The surface we are looking at runs from a loop, along a helix, to a short strand and the turn beyond it. It belongs to an HTH HARE-type domain-containing protein from Planctomycetota, and an antibody Fv covers it. Every structure and outcome here is a computed prediction, unverified by measurement.

Here is the target: MAAKKTTRKTTTAKKEKLSQIQTAIRVLEKSKEPLNCQAMVEQMAKQRLWKSPGGKTPAATLYAAILRDIQKQGKHARFKKVDRGLFTLNR

And here is the starting binder: VH: EVQLVQSGAEVKKPGASVKVSCKASGYTFTSHGIHWVRQAPGQGLEWIGGIIDEGGTTIYRRKFQGRVTMTADTSTSTVYMELSSLRSEDTAVYYCARRGMLSLDYWGQGTLVTVSS VL: DVQVTQSPSSLSASVGDRVTITCRSSQSNDDDDGLNFPSWYLHKPGKAPQLLIYETSERESGVPDRFSGSGSGTDFTLTISSLQPEDFATYYCMQAYEDRATFGQGTKVEIK

Modelled complex:
Amino acid sequence: MAAKKTTRKTTTAKKEKLSQIQTAIRVLEKSKEPLNCQAMVEQMAKQRLWKSPGGKTPAATLYAAILRDIQKQGKHARFKKVDRGLFTLNR
Amino acid sequence: EVQLVQSGAEVKKPGASVKVSCKASGYTFTSHGIHWVRQAPGQGLEWIGGIIDEGGTTIYRRKFQGRVTMTADTSTSTVYMELSSLRSEDTAVYYCARRGMLSLDYWGQGTLVTVSS
Amino acid sequence: DVQVTQSPSSLSASVGDRVTITCRSSQSNDDDDGLNFPSWYLHKPGKAPQLLIYETSERESGVPDRFSGSGSGTDFTLTISSLQPEDFATYYCMQAYEDRATFGQGTKVEIK
């Protein structure tokens, strides 16, 4: 673990992304319409479902996480991009 | 129509500071960060840093840490970049640009800063 | 820090040619917050850079469909299917990661 780029750092970042993704899915499950990431983050904070780590821009972080999930999951992705910056759940 | 309008060209001596302004219009100013990019003569584009949130949080490329300060004035929808301890290699055109999520979607016209003895 | 390398550094081409420019990240960060969704910019002397492609392959509004982007992982491509006189410029890719960004060194496309 001498290199900070090892399991500890990777595990911590991975956990944050997964929690944020899971929370975003909950927000979209409750929404009848597509949301942008700013709206999702506001709903997550308003409902006390997730709290942003200090010093980061939560909407941009969530946006990248959703795009990466879509890229990695292919046809099994939980998110669908319906317009620039707008997401819904993929049924 | 989104527009970013920058202050005019500057000529400075080595060791001085320069402060460039970037006035935004055509969108809700606090909805996007403003980043700064420069291009020295004969060189490519170089990202300097930006203001990333409504609270004025900044992030700077490591090479500029300690010499650059970026601030925002929400009441005038204006961002400022101040670069201190100027050297000849700081001669460049400085651009402000609006940060989308993963891109720089609108750009100012550029401000030439010349550092010469 | 992530390094971004473009290839070629310059090229000469004629109107009507198909032009391909590549962009490669120096780092594969499997679990890093780094982003694999580069954007592409056109830059002409005396003008501000112009966003062409965002999120790897999405054309910015008003950008002609002769411009296309593709790629995945660490390797990305901008293609101009039929070069026009107004396309002679320098092209940059940019990799965003977290709230940061890194530009490639640029590719100058010159008239043959």

Binder residues carry VH or VL, and all others are the target's. Numbering is sequential along each chain, not by an antibody scheme. Each design is made from, and compared with, the best so far, which we call the parent.

We begin with VL L35P, VL Y54E and VL D99H, and affinity will probably decrease. VL E54, in the framework, trades aromatic packing on R84 for a salt bridge, while VL H99 keeps a hydrogen bond to T57. Proline may also constrain CDR-L1, so the cause stays open.

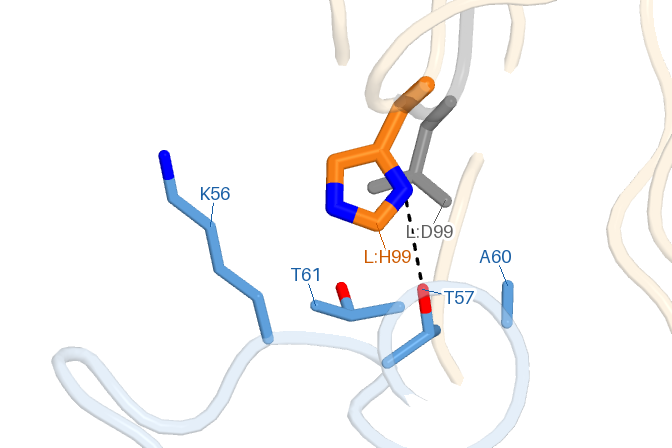
VL D99H is shown with K56, T57, A60 and T61, the old side chain gray, the new one orange and target residues blue. The close-ups each come from a single predicted structure, whose polar contacts are dashed; a bond that most other predictions lack is treated as absent in the text.

Next, VH E54K, VL L35F and VL E98R have essentially no predicted effect on binding. VH K54 pairs with E42, and VL F35 lies against Q71 and K72. But the binder shifts and VH I52 loses its backbone hydrogen bond to T57, perhaps cancelling those gains. We keep the starting design.

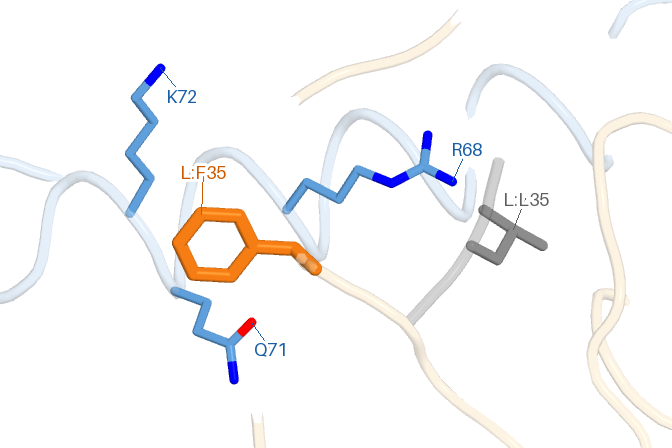
VL L35F appears with R68, Q71 and K72, the old binder overlaid on the new pose.

For VH S103K, VL F37R and VL E98Y, the prediction flags a large affinity loss. No reliable placement emerges, so we reason from the parent, where VL F37 rests on L67, R68 and Q71, and VH S103 grazes R84. Positive charges there would plausibly repel both target arginines.

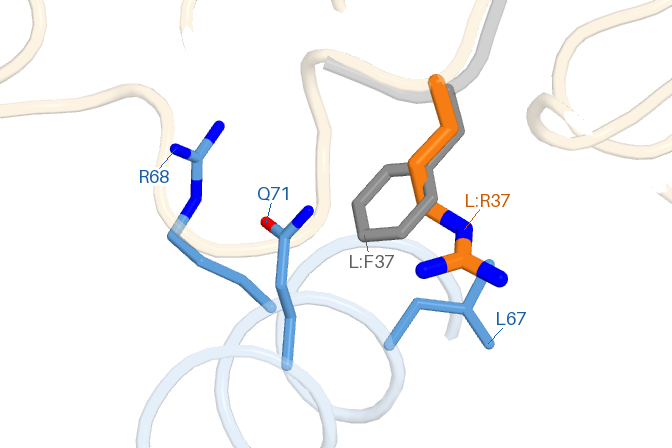
VL F37R, overlaid on the parent's pose, appears with L67, R68 and Q71.

The computed outcome for VH S103E, VL E98R and VL A101F, against the parent, is a gain in binding. In CDR-H3, VH E103 turns a glancing contact with R84 into a salt bridge. VL R98 only brushes A60 and VL F101 makes no lasting contact, so the new charge pair is the likeliest explanation, though it isn't isolated. All three mutations go forward.

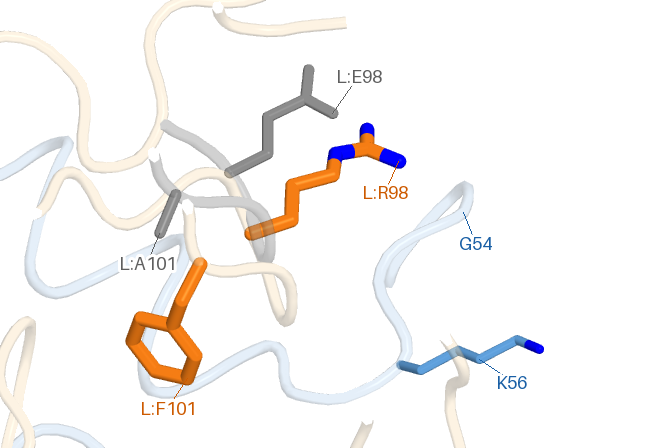
VL E98R and VL A101F are shown with G54 and K56.

Predicted binding after VL D32E, VL G34M and VL Y54P is reduced. The binder moves, the acid at VL 32 switches its salt bridge from R68 to K72, and VL D33 and VL F37 let go of R68. Proline also gives up most of tyrosine's contact with R84, which may add to the cost. The parent stays.

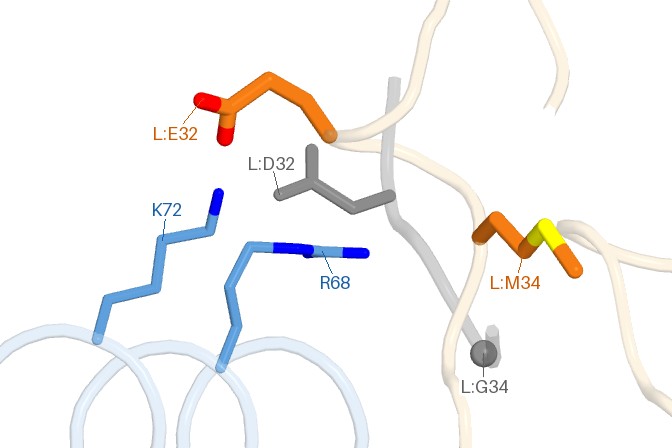
VL D32E and VL G34M appear with R68 and K72, the old binder overlaid on the new pose.

With VH R99Y, VL D33N and VL R98Y, modelled affinity will probably fall. VL Y98 now leans on T61, but neutral VL N33 cannot keep the salt bridge to R68, and a shift brings VH E54 close to the like-charged E42. Poorer electrostatics may outweigh the added packing, and we leave these behind.

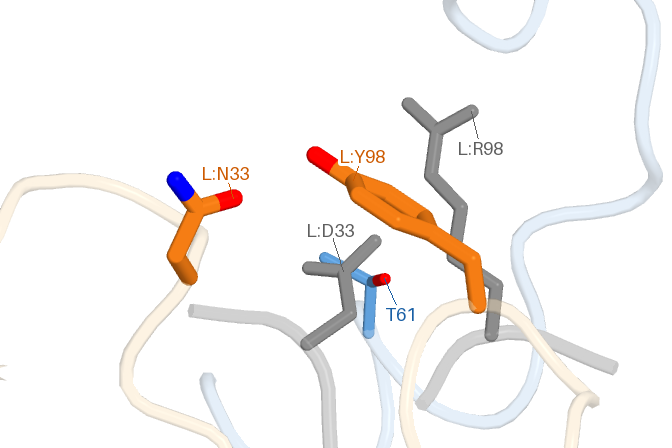
VL D33N and VL R98Y appear with T61, the old binder overlaid on the new pose.

VL Y54D and VL E55W greatly weaken predicted binding, and the complex has no dependable arrangement. In the parent, VL E55 of CDR-L2 hydrogen-bonds to Y63, sits against Y63 and L67, and pairs with K81. A bulky, uncharged tryptophan is unlikely to do all that, and the neighbouring ring on R84 disappears too. Neither mutation is kept.

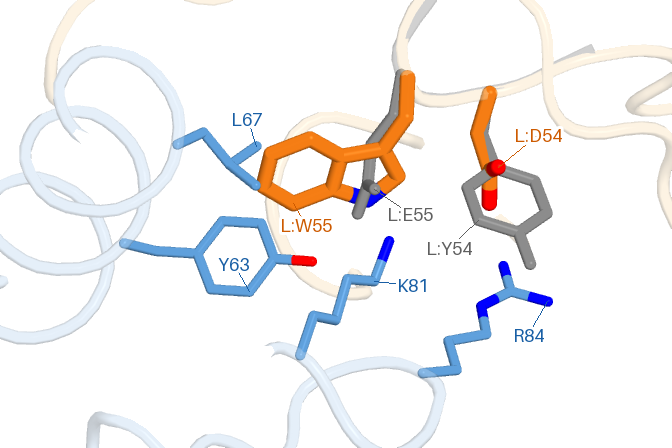
VL E55W and VL Y54D, overlaid on the parent's pose, appear with Y63, L67, K81 and R84.

For VH E54K, VL L35F and VL Y54W, the prediction flags an affinity gain. VL W54 lies on R84 as tyrosine did, and its broader ring may suit arginine's flat, charged end. Yet VH K54 has no stable partner, VL F35 only skims R68, and VL D33 loses its salt bridge, so the contacts explain little. This becomes the parent.

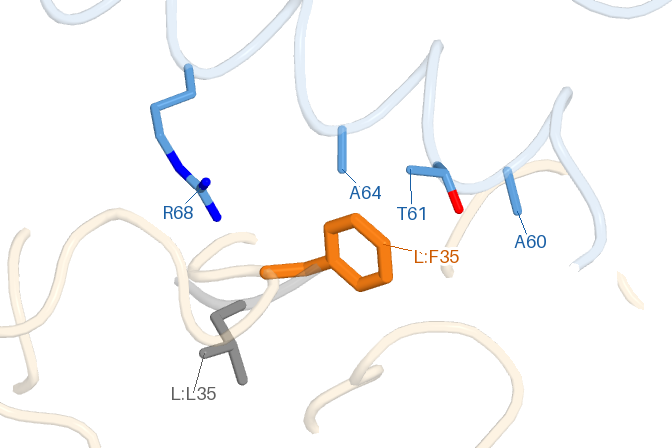
VL L35F is shown with A60, T61, A64 and R68.

Against that parent, the expected binding outcome for VL G34V and VL W54Y is a wash. VL V34 adds a backbone hydrogen bond to R68, and tyrosine still covers R84. Either ring may serve, or two effects may cancel. The parent stands.

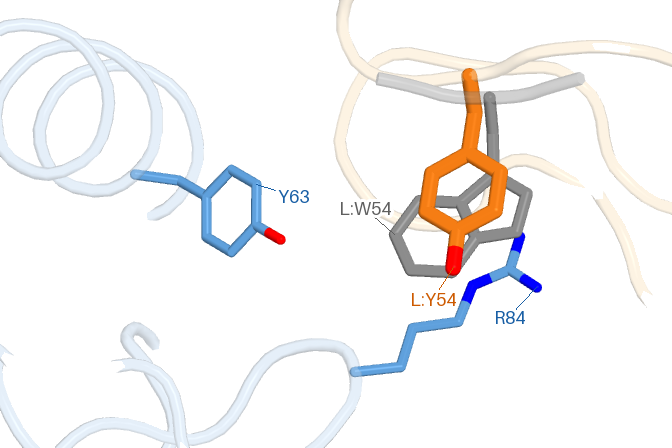
VL W54Y is shown with Y63 and R84.

Modelled binding after VL G34V, VL Y97S and VL R100S is improved. Valine merely grazes R68, and neither CDR-L3 position holds the target before or after. Instead, VH I52 settles against K56 and T57, and VH I59 against K56. Smaller side chains may let neighbouring loops seat differently, and we carry all three mutations forward.

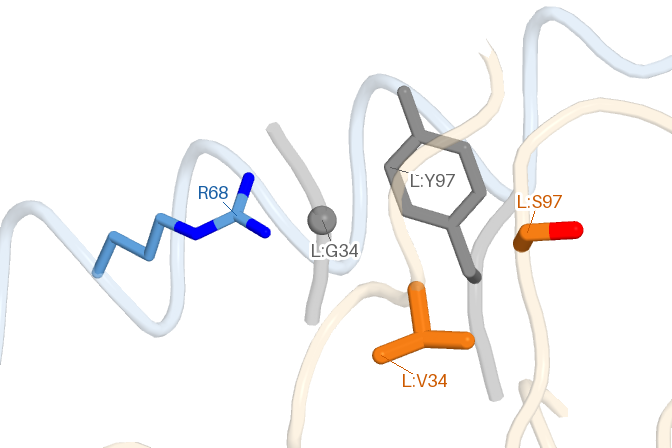
VL G34V and VL Y97S are shown with R68.

With VH D53P and VL N29I, computed affinity will probably increase. Neither position engages the target, before or after. Elsewhere, VL V34 gains a backbone hydrogen bond to R68, while VH I52 and VL F35 lose some packing. The contacts don't settle the reason, though loop shape may matter. This is our new parent.

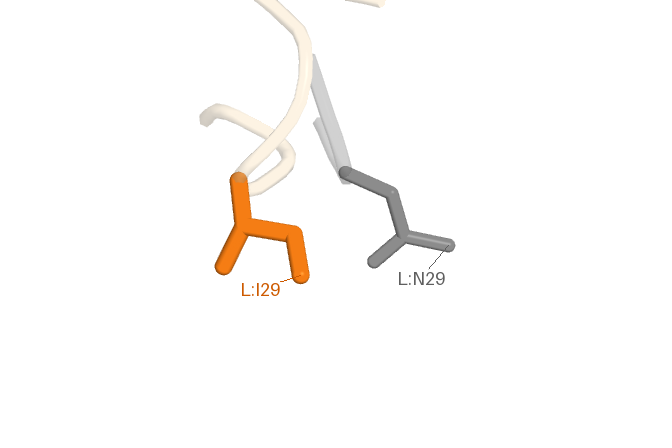
VL N29I is shown with the old binder overlaid on the new pose and no target residue close enough to draw.

VH L102M, VL F35L and VL D99T sharply weaken predicted binding. In the parent, VL D99 nestles against G55 and K56 and hydrogen-bonds to the backbone of K56 and T57, and to T57 itself. Threonine hardly reaches that loop. VH M102 also keeps Y63 but loses A60, so the lost hydrogen bonds are only the leading suspect. We keep the parent.

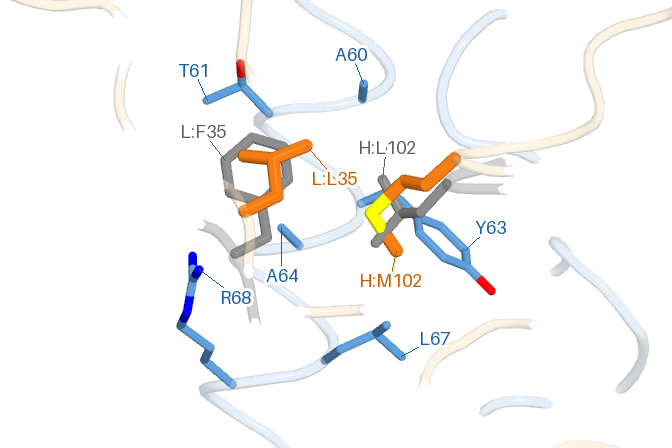
VL F35L and VH L102M are shown with A60, T61, Y63, A64, L67 and R68.

For VH L102A and VH E103D, the prediction flags a large affinity loss. Alanine still meets Y63 but no longer A60, and aspartate still pairs with R84. Despite new contacts elsewhere, VL F35 and VL D99 lose backbone hydrogen bonds, so shortening these CDR-H3 side chains may disturb the wider fit. Both mutations are dropped.

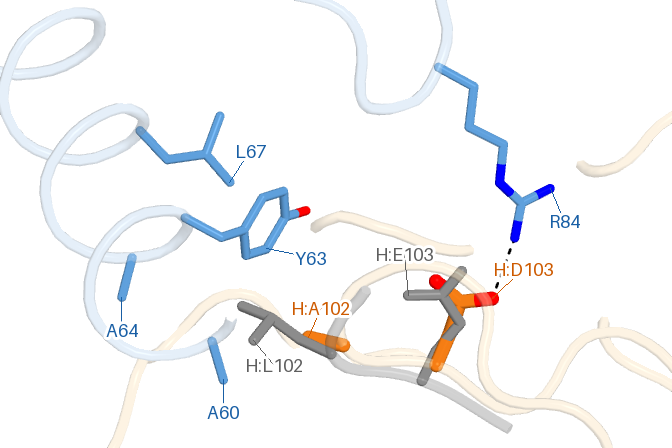
VH L102A and VH E103D are shown with A60, Y63, A64, L67 and R84.

The computed binding outcome for VH L102Y, VL W54D and VL E60D is a large loss against the parent. With no trustworthy placement, we can only infer why. Tyrosine may crowd the helix at A60 and Y63, while R84 loses its aromatic neighbour and faces a shorter acid at VL 60. The parent remains.

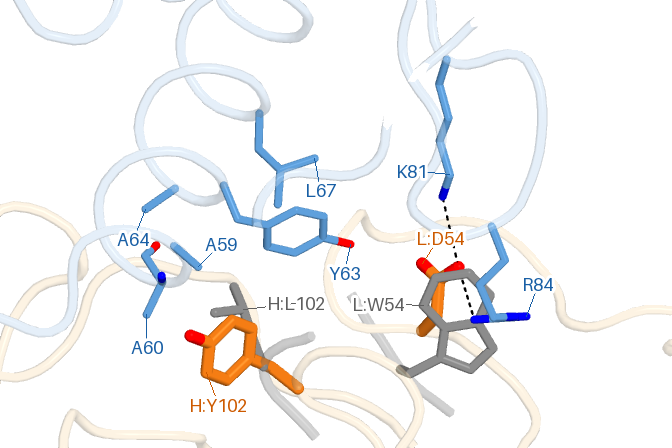
VH L102Y and VL W54D are shown with A59, A60, Y63, A64, L67, K81 and R84.

Expected binding after VH T57S, VL F35L and VL W54Y is reduced. Lacking threonine's methyl group, VH S57 leaves K56, and VL D99 loosens its hold on the same loop. VL L35 and VL Y54 preserve their predecessors' contacts, although VL V34 loses its bond to R68. Any of the three may contribute, and none is kept.

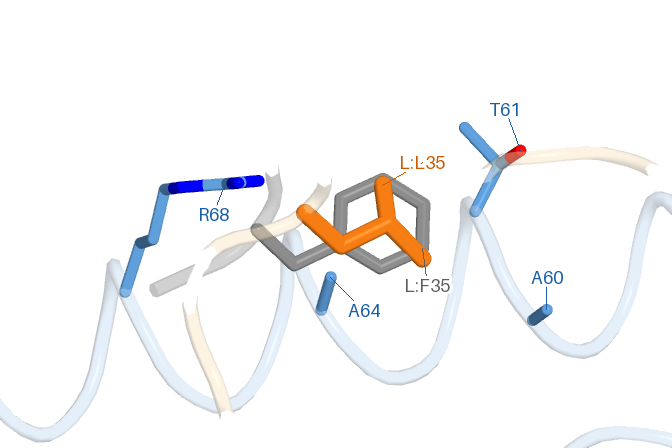
VL F35L is shown with A60, T61, A64 and R68.

So the best design is the one that added VH D53P and VL N29I, and it is predicted to bind far better than the start. It also inherits E54K and S103E in VH, and G34V, L35F, Y54W, Y97S, E98R, R100S and A101F in VL.

Here is its sequence: VH: EVQLVQSGAEVKKPGASVKVSCKASGYTFTSHGIHWVRQAPGQGLEWIGGIIPKGGTTIYRRKFQGRVTMTADTSTSTVYMELSSLRSEDTAVYYCARRGMLELDYWGQGTLVTVSS VL: DVQVTQSPSSLSASVGDRVTITCRSSQSIDDDDVFNFPSWYLHKPGKAPQLLIWETSERESGVPDRFSGSGSGTDFTLTISSLQPEDFATYYCMQASRDSFTFGQGTKVEIK

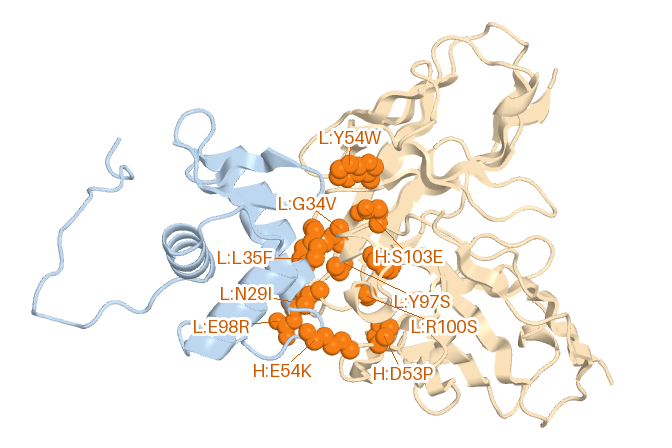
The whole final complex shows the target in pale blue, the binder in pale orange and side chains that differ from the start as orange spheres.

What does this target want? Around R84, the predictions favor glutamates at VH 103 and VL 60, with an aromatic ring at VL 54. Along the helix, they favor hydrophobic packing from VH M101, VH L102, VL F35 and VL F37, backbone hydrogen bonds between CDR-L1 and R68, and VL E55 linking Y63 and K81. At the loop, they favor aspartate at VL 99 for its hydrogen bonds, with VH T57 and VH I59 against K56. Nearby, VH K54 pairs with E42.

They disfavor designs that put positive charge beside R68 or R84, remove the ring at VL 54, replace VL E55 or VL D99, or exchange VH L102 for another shape. Because the mutations came in groups, each of these preferences remains an inference.